# Mutating a nanobody against septicolysin

Target, septicolysin from Aerococcaceae (possibly a single domain): MQHQLTIQEAIFTLSNFNKQIDQLTYRFRSNFFGPVKVDGKPIAHDDKAKSNEEELVKYKQLITDTSALRHAIAKANNELIVENHSVTYQLEWVRQTRLLLTQLESLIQRQETRVETGVGVVEYSAYNETSIREDIDRLTKEVNKISSLIDQSNANSMISIDLLTEI

Starting nanobody, numbered sequentially rather than by an antibody scheme: QVQLVESGGGLVQAGGSLRLSCTASGRTSSIYRMAWFRQAPGKEREFLATVKWSSGRTYYMDSVKGRFTISRDKGKNTVYLQMDSLKPEDTAVYYCTAKLDSEFGTSYWGQGTQVTVSS

Modelled complex:
């Protein structure tokens, strides 16, 4: 079935299909493995075998659909522009900048006092704390801006996709 | 998985005020930040303001800076949008969003609440 989706809707659909795969995987061990022979002789399991065939068809369809969704989203992220860069660029910038912010925030909260043999009482803190606090403020604002503009782009941008699973 | 329900929309005269609320339910302990967007008839969805859930730090687009205030109440899992000095061009459906875990997580959206500003 052909669909017209926003990127936001495609991301939600991918998440839902991944959840369906997780549910199938959870049932897999109990449904697909069990007794088939006793003393070398086959035993009846026809209802189980038919049900397993249907679940495998659904699983394979979900694999095709999640592959197509992930590809379509990645392609769109490379082509769409947010603040003079592709969405792909901005997603990585946001990711790396939030990692830095975590380190900077941890750094300015760290204060230690130690008694160092042969030295005395030594107080440890971040070097250039004022400059670090200014960077935290500036980068936090920019990350919030860029992340929200990516969400805006996802809500306004359309893709066409062919899916086997009903949405 | 998080569900979002917006409320507080309605009809207001130009120059008036409204306060929107959005309450999250489900896996709310994972909320990373929340935001407000709007969509006027025939226009694209527009980002307005966001708040980081842990710190309460905010960011506003220039179009609403000084007139709109975003805030949050962590205990109630609720984000607010105080809208003052409303203009007819603020007429739109207002949407609440939440992003979970990190910037790489899924953004969840509410169904929206209508705000109509009459001249």
């Amino acid at each position: 079935m052909q669909h017209q989706l926003t990127i936001q809707e495609a991301i939600f659909t991918l998440s839902n299909f991944n959840k369906q795969i997780d549910q199938l995987t959870y049932r897999f061990r109990s449904n697909f493995f069990g007794p088939v022979k006793v003393d070398g002789k086959p035993i009846a399991h026809d209802d189980k075998a038919k049900s397993n065939e249907e679940e495998l068809v659904k699983y394979k369809q979900l694999i095709t659909d999640t592959s197509a969704l992930r590809h379509a989203i990645a392609k769109a992220n490379n082509e769409l522009i947010v603040e003079n860069h592709s969405v792909t660029y901005q997603l990585e910038w946001v990711r790396q900048t939030r990692l830095l912010l975590t380190q900077l925030e941890s750094l300015i909260q760290r204060q230690e006092t130690r008694v160092e043999t042969g030295v005395g009482v030594v107080e440890y803190s971040a070097y250039n704390e004022t400059s670090i606090r200014e960077d935290i403020d500036r980068l936090t604002k920019e990350v919030n801006k860029i992340s929200s503009l990516i969400d805006q782009s996802n809500a306004n941008s359309m893709i066409s996709i062919d899916l086997l699973t009903e949405i | 998985q998080v569900q979002l329900v917006e409320s507080g929309g309605g009809l207001v005269q130009a120059g008036g005020s409204l306060r929107l609320s959005c309450t999250a339910s489900g896996r709310t302990s994972s909320i990373y930040r929340m935001a407000w967007f709007r969509q006027a008839p025939g226009k694209e969805r527009e980002f307005l303001a966001t708040v980081k859930w842990s710190s309460g730090r905010t960011y506003y687009m220039d179009s609403v800076k000084g007139r709109f205030t975003i805030s949050r109440d962590k205990g109630k899992n609720t984000v607010y949008l105080q809208m003052d000095s409303l203009k007819p061009e603020d007429t739109a459906v207002y949407y609440c969003t939440a992003k979970l875990d990190s910037e790489f997580g899924t953004s969840y959206w509410g169904q929206g609440t209508q705000v109509t500003v009459s001249s």

All structures and outcomes here are computed predictions, with no laboratory measurement behind them.

## Y32K and F104W

The starting nanobody is the first parent sequence. Its Y32, in CDR1, lies against target R98 and hydrogen-bonds to it, while its F104, in CDR3, rests on target R95. If Y32K and F104W are made, binding is predicted to be far poorer.

The candidate has no reliable placement on the target, so its contacts are unknown. A lysine may be repelled by target R98, and tryptophan may be too bulky, but the two effects cannot be separated.

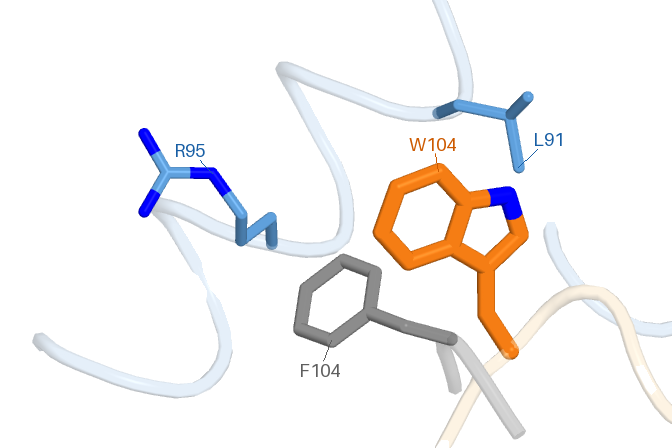
Binder mutation F104W beside target L91 and R95, with the old side chain gray, the new one orange and target residues blue. These views use one predicted model apiece and draw its polar contacts as dashes; the text goes by what most predictions agree on, which may be fewer bonds.

## R33L and K99V

Binder R33 in CDR1 and K99 in CDR3 both form salt bridges with target D151. R33 also hydrogen-bonds to target S147 and sits near the like charge of target R98. With R33L and K99V, predicted binding deteriorates sharply relative to the parent sequence.

No dependable complex emerges. Both replacements are hydrophobic, so a plausible cause is that target D151 loses both positive partners at once.

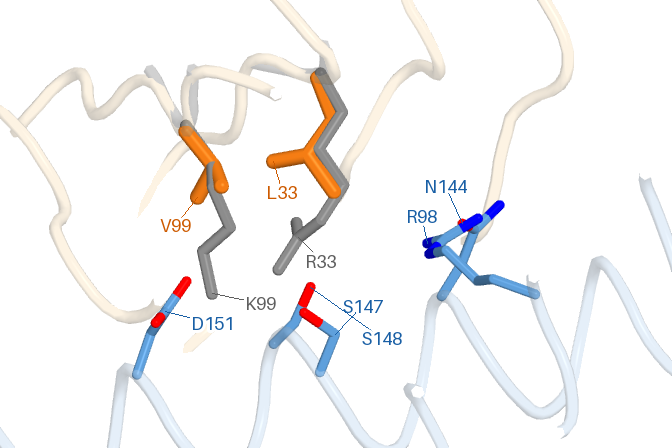
Binder mutations R33L and K99V with target R98, S147 and D151.

## T50Q and F104Q

Binder T50, in CDR2, touches target N144, and binder F104 leans on target R95. Changing both to glutamine greatly hurts predicted binding.

Where this candidate would sit is uncertain. Glutamine may be too long for the threonine's space, or too polar to stand in for an aromatic ring.

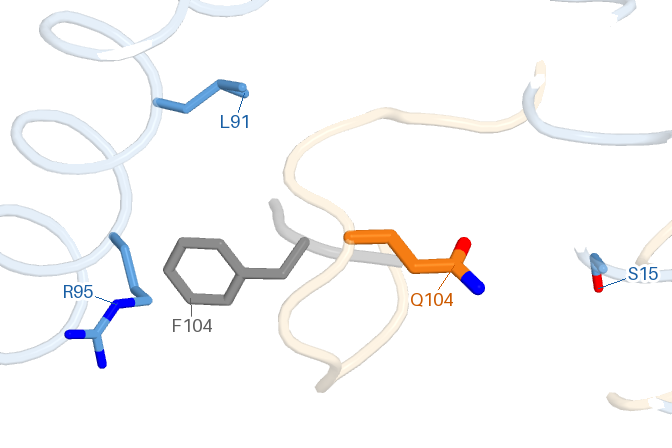
Binder mutation F104Q with target S15, L91 and R95.

## E103K and Y108F

In CDR3, binder E103 contacts target V94, forms a salt bridge with R98 and hydrogen-bonds to S147. Binder Y108 lies against target F12. If E103K and Y108F are made, binding is expected to be much poorer.

The prediction settles on no clear arrangement. Y108F removes only a hydroxyl, so the likelier cause is the charge reversal, which would turn attraction to target R98 into repulsion.

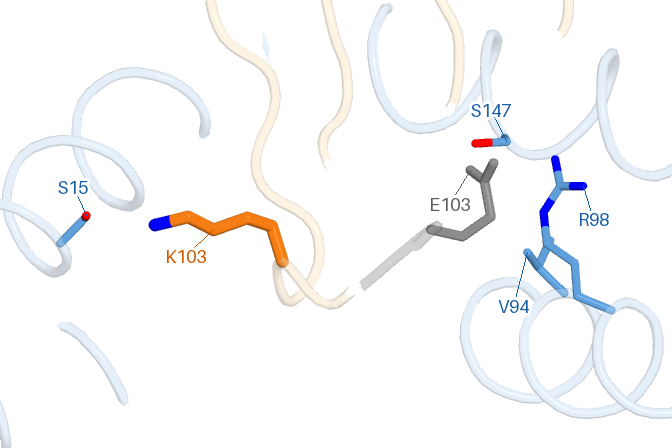
Binder mutation E103K with target V94, R98 and S147.

## R33K and Y59R

R33K keeps the binder's positive charge opposite target D151, while Y59R replaces a CDR2 tyrosine that rests on target K145. For this pair, modelled binding deteriorates severely, and the starting nanobody remains the parent sequence.

There is no trustworthy complex to inspect. Arginine may be unwelcome beside target K145, and lysine may not reproduce the hydrogen-bonding geometry of binder R33.

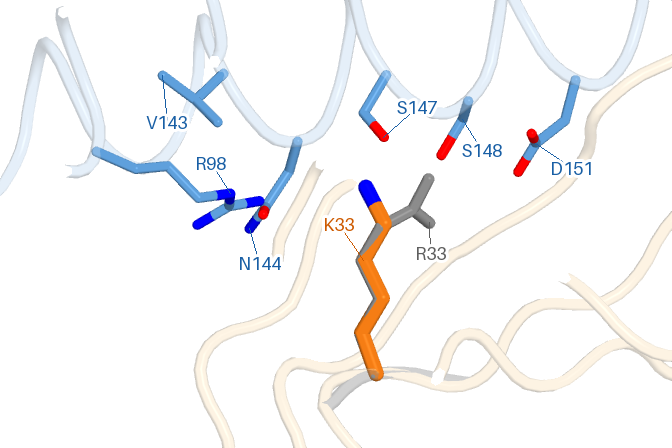
Binder mutation R33K with target R98, S147, S148 and D151.

## R57I and L100Q

Binder R57, in CDR2, touches target T140, whereas binder L100, in CDR3, has no consistent partner. The change to I57 and Q100 helps predicted binding, and both mutations enter the parent sequence.

I57 keeps the contact with target T140, Q100 still makes no lasting contact, and binder Y32 loses its packing against target R98. A compact, branched side chain may suit the threonine's methyl group, but the contacts do not explain the gain.

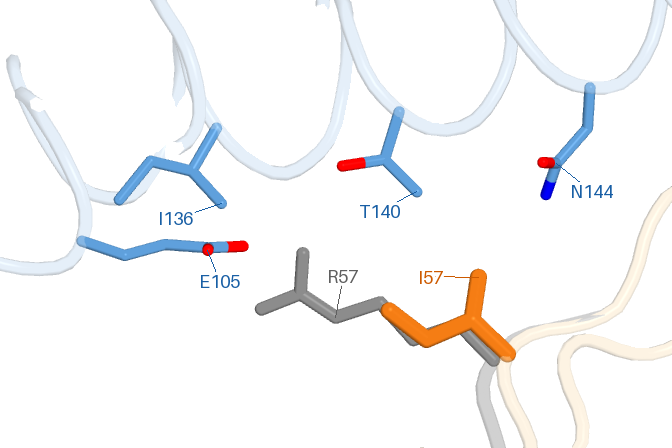
Binder mutation R57I with target E105, I136, T140 and N144.

## R33S and S55N

In the new parent sequence, binder R33 touches target S147, hydrogen-bonds to S148 and pairs with D151. Binder S55, in CDR2, has no stable contact. If R33S and S55N are made, binding is predicted to be far better, and both are carried forward.

S33 only grazes target N144, and N55 brushes target E105, I136 and T140. Elsewhere, binder Y32, F37 and R45 gain packing against target R98, S148 and A155, respectively. Binder Y32 and E103 lose their hydrogen bonds to target R98 and S147, and binder F104 leaves target L91.

Removing a bulky arginine may let the surrounding surface settle closer, while binder K99 still serves target D151. Giving up a salt bridge is therefore compatible with a predicted gain, although neither mutation can take the credit alone.

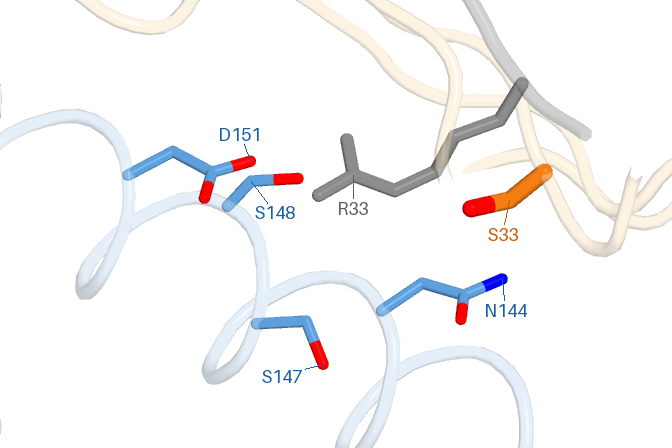
Binder mutation R33S with target N144, S147, S148 and D151.

## Y59N and S102A

Binder Y59 lies along target K145, and binder S102, in CDR3, has no regular partner. With Y59N and S102A, predicted binding deteriorates relative to the parent sequence.

N59 touches target K141 and hydrogen-bonds to its backbone, while binder F47 picks up target K145. These contacts may not repay the loss of a broad ring against the lysine's hydrocarbon chain. S102A could also affect the loop's shape.

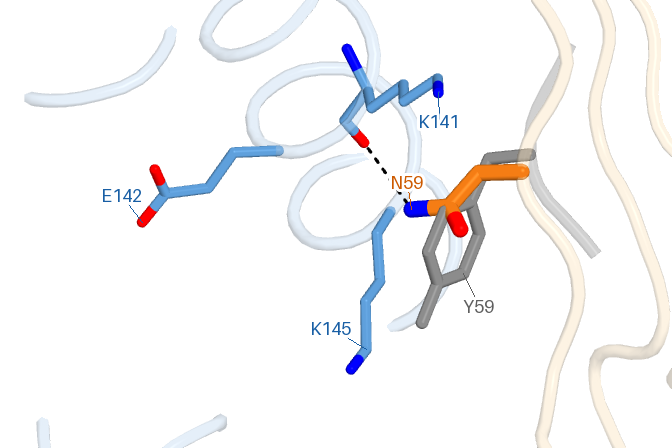
Binder mutation Y59N with target K141, E142 and K145.

## I57W and S107R

Binder I57 now nestles against target D137, T140 and K141, and binder S107, in CDR3, hydrogen-bonds to target D151. The change to W57 and R107 badly hurts predicted binding.

The nanobody shifts. R107 touches target Q8 and forms a salt bridge with D151, but W57 finds no lasting contact. Framework contacts rearrange, and binder Y32 comes away from target R98. One or both larger side chains probably fail to fit the original arrangement, which would outweigh the new charge pair.

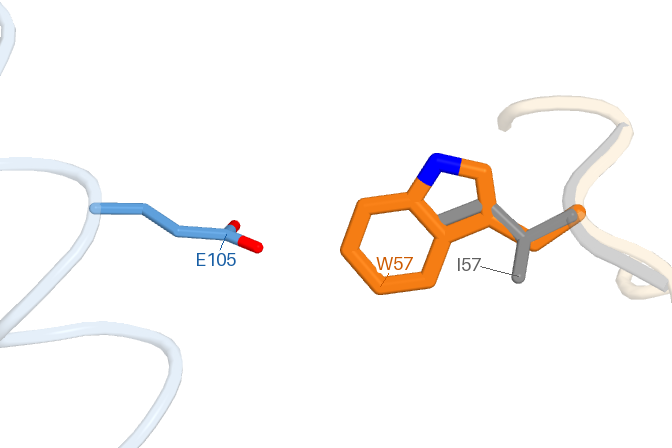
Binder mutation I57W with target E105.

## K99L and S102Q

Binder K99 touches target S147 and forms a salt bridge with D151, while binder S102 remains unengaged. If K99L and S102Q are made, binding is expected to be far poorer.

The nanobody docks differently, with L99 against target F12. Q102 touches target L91 and I150 and makes hydrogen bonds with S147, D151 and N154. The lost salt bridge may have been holding the original orientation. Attractive contacts at one residue say little when the whole binder has moved.

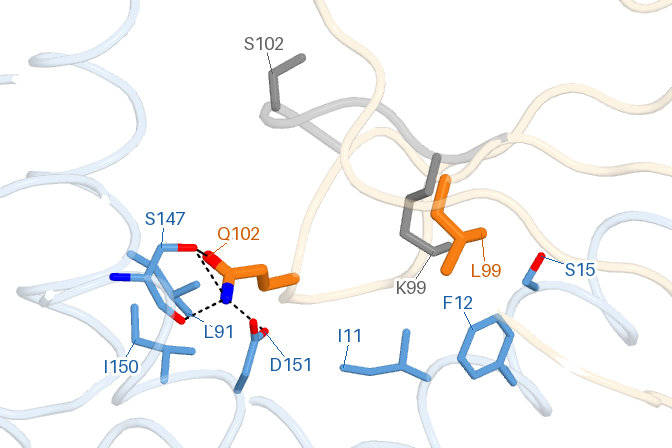
Binder mutations S102Q and K99L with target F12, L91, S147, I150 and D151.

## Y32L and G105V

Binder Y32 rests on target R98, and binder G105, in CDR3, skims target L91, I150, D151 and N154. For Y32L with G105V, computed binding deteriorates steeply against the parent sequence.

This candidate cannot be placed with any certainty. Leucine lacks the flat ring that often suits an arginine, and valine may crowd or stiffen the loop where glycine fits easily. Either could account for the loss.

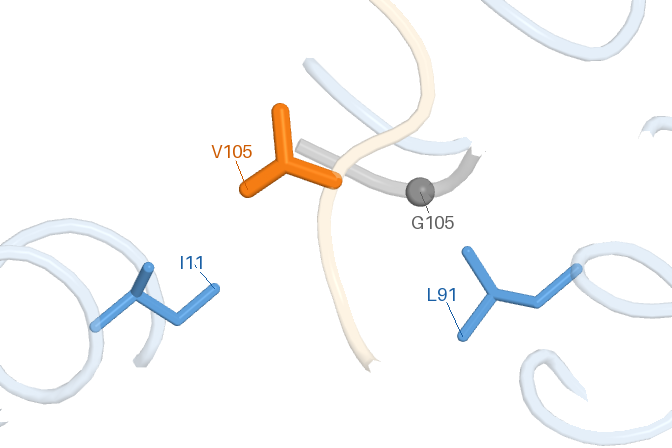
Binder mutation G105V with target I11 and L91.

## Y32W and G105D

The same binder residues change again: Y32, against target R98, becomes tryptophan, and the lightly engaged G105 becomes aspartate. This change helps predicted binding, and the candidate becomes the parent sequence.

W32 spans target R98 and L101 and hydrogen-bonds to N144. D105 forms a salt bridge with target R98 and a hydrogen bond with S147. Target R98 thus has both a larger ring and a complementary charge beside it, a plausible source of the gain. This seems to outweigh binder K99 losing its packing against target S147 and lying near the like charge of R98.

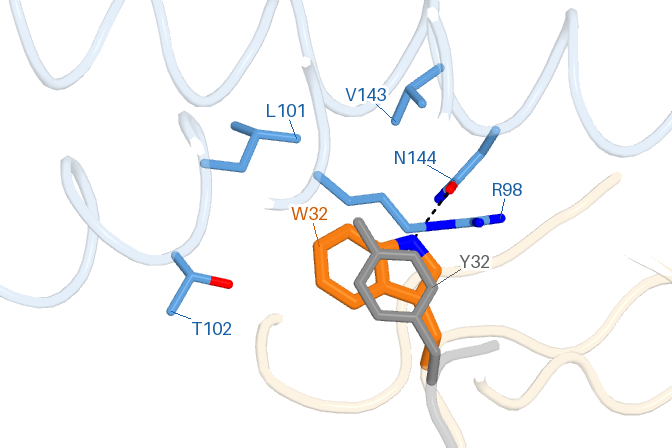
Binder mutation Y32W with target R98, L101 and N144.

## K99D and S107D

Binder K99 and S107 both engage target D151, through a salt bridge and a hydrogen bond respectively. K99 also hydrogen-bonds to target S147 and lies near R98. If K99D and S107D are made, binding is predicted to be much poorer.

No convincing placement is found. An acid at binder position 99 might suit target R98, but two new carboxylates around target D151 probably repel it and each other.

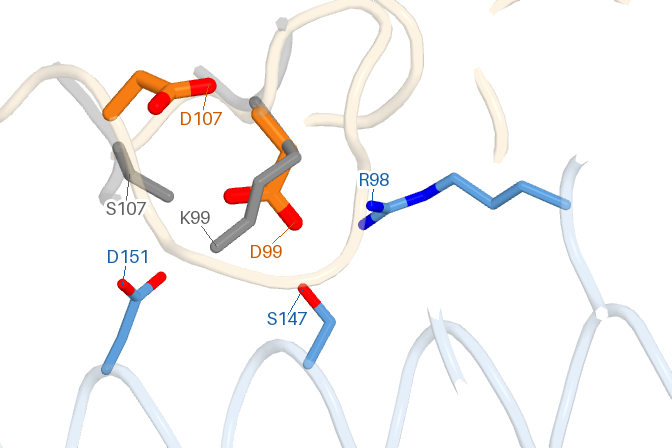
Binder mutations K99D and S107D with target R98, S147 and D151.

## W32Y and K99L

Binder W32 contacts target R98, L101 and N144, and binder K99 holds target S147 and D151. With W32Y and K99L, predicted binding falls far below that of the parent sequence.

Y32 retains only target R98, and L99 just reaches target I11 and F12. The nanobody shifts: its R45 leaves target A155, and its W109 loses the hydrogen bond to target Q8 and the contact with D151. Earlier parent sequences tolerate Y32, so the missing lysine is the likelier main cause.

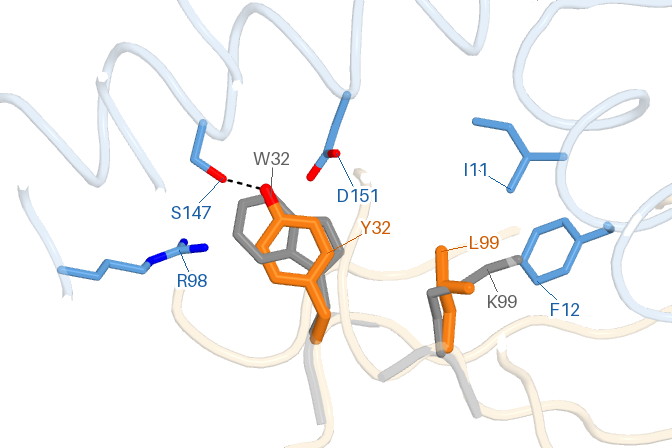
Binder mutations W32Y and K99L with target I11, F12, R98, S147 and D151.

## Y59R and D105L

Binder Y59 lies against target K141 and K145, hydrogen-bonding to the latter. Binder D105 pairs with target R98 and hydrogen-bonds to S147. The change to R59 and L105 hurts predicted binding, so neither is kept.

R59 still touches both lysines and gains a salt bridge with target E142, but brings positive charge close to K145. L105 exchanges the polar contacts for packing against target L91 and V94. Repulsion and the lost bridge to target R98 may outweigh the gains, which include a hydrogen bond from binder N55 to target E105.

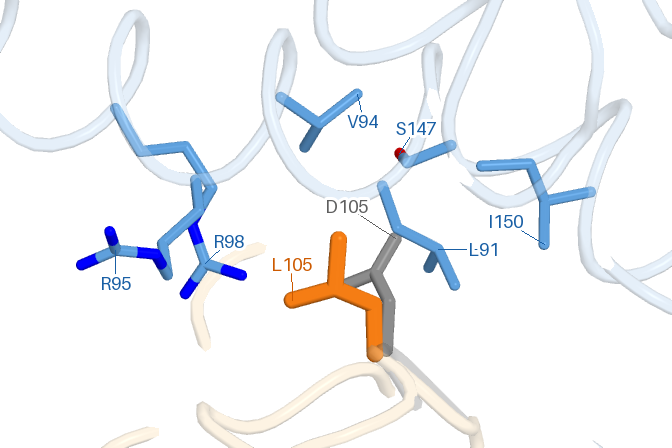
Binder mutation D105L with target L91, V94, R98 and S147.

## The final design

The best design carries Y32W, R33S, S55N, R57I, L100Q and G105D: QVQLVESGGGLVQAGGSLRLSCTASGRTSSIWSMAWFRQAPGKEREFLATVKWSNGITYYMDSVKGRFTISRDKGKNTVYLQMDSLKPEDTAVYYCTAKQDSEFDTSYWGQGTQVTVSS

It is predicted to bind far better than the starting nanobody, and its interface is modelled with confidence.

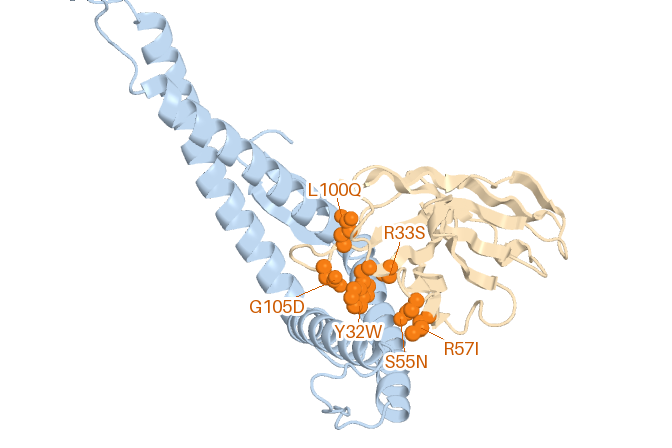
The whole final complex, with the target pale blue, the binder pale orange and side chains that differ from the start as orange spheres.

## What this target wants from a binder

Because the mutations come in pairs, preferences at single positions are inferences. The predictions favor matched charges around target R98, S147 and D151. Target D151 is best served by lysine at binder position 99 and a small hydrogen-bonding serine at 107; every candidate that replaces K99 fares far worse. Target R98 suits an aromatic residue at binder position 32, preferably tryptophan, together with aspartate at 105. The favored CDR3 also keeps acidic E103, which ends up paired with target R70, and hydrophobic F104, which meets target I11 and I73.

In CDR2, the predictions favor compact T50 against target N144, positive K52 opposite target E105, branched I57 against target T140 and K141, and aromatic Y59 along target K141 and K145. They also prefer the binder pair S33 and N55 to the original R33 and S55. The binder's framework carries much of the rest, with F37, E44, R45, F47 and W109 covering target Q8 and the helix face from S148 to N156.

The predictions argue against acids facing target D151, swapping binder residue 32 or 103 for lysine, and losing the rings at binder positions 32 and 59. They also disfavor enlarging binder positions 57 and 107 together, even when doing so adds a salt bridge.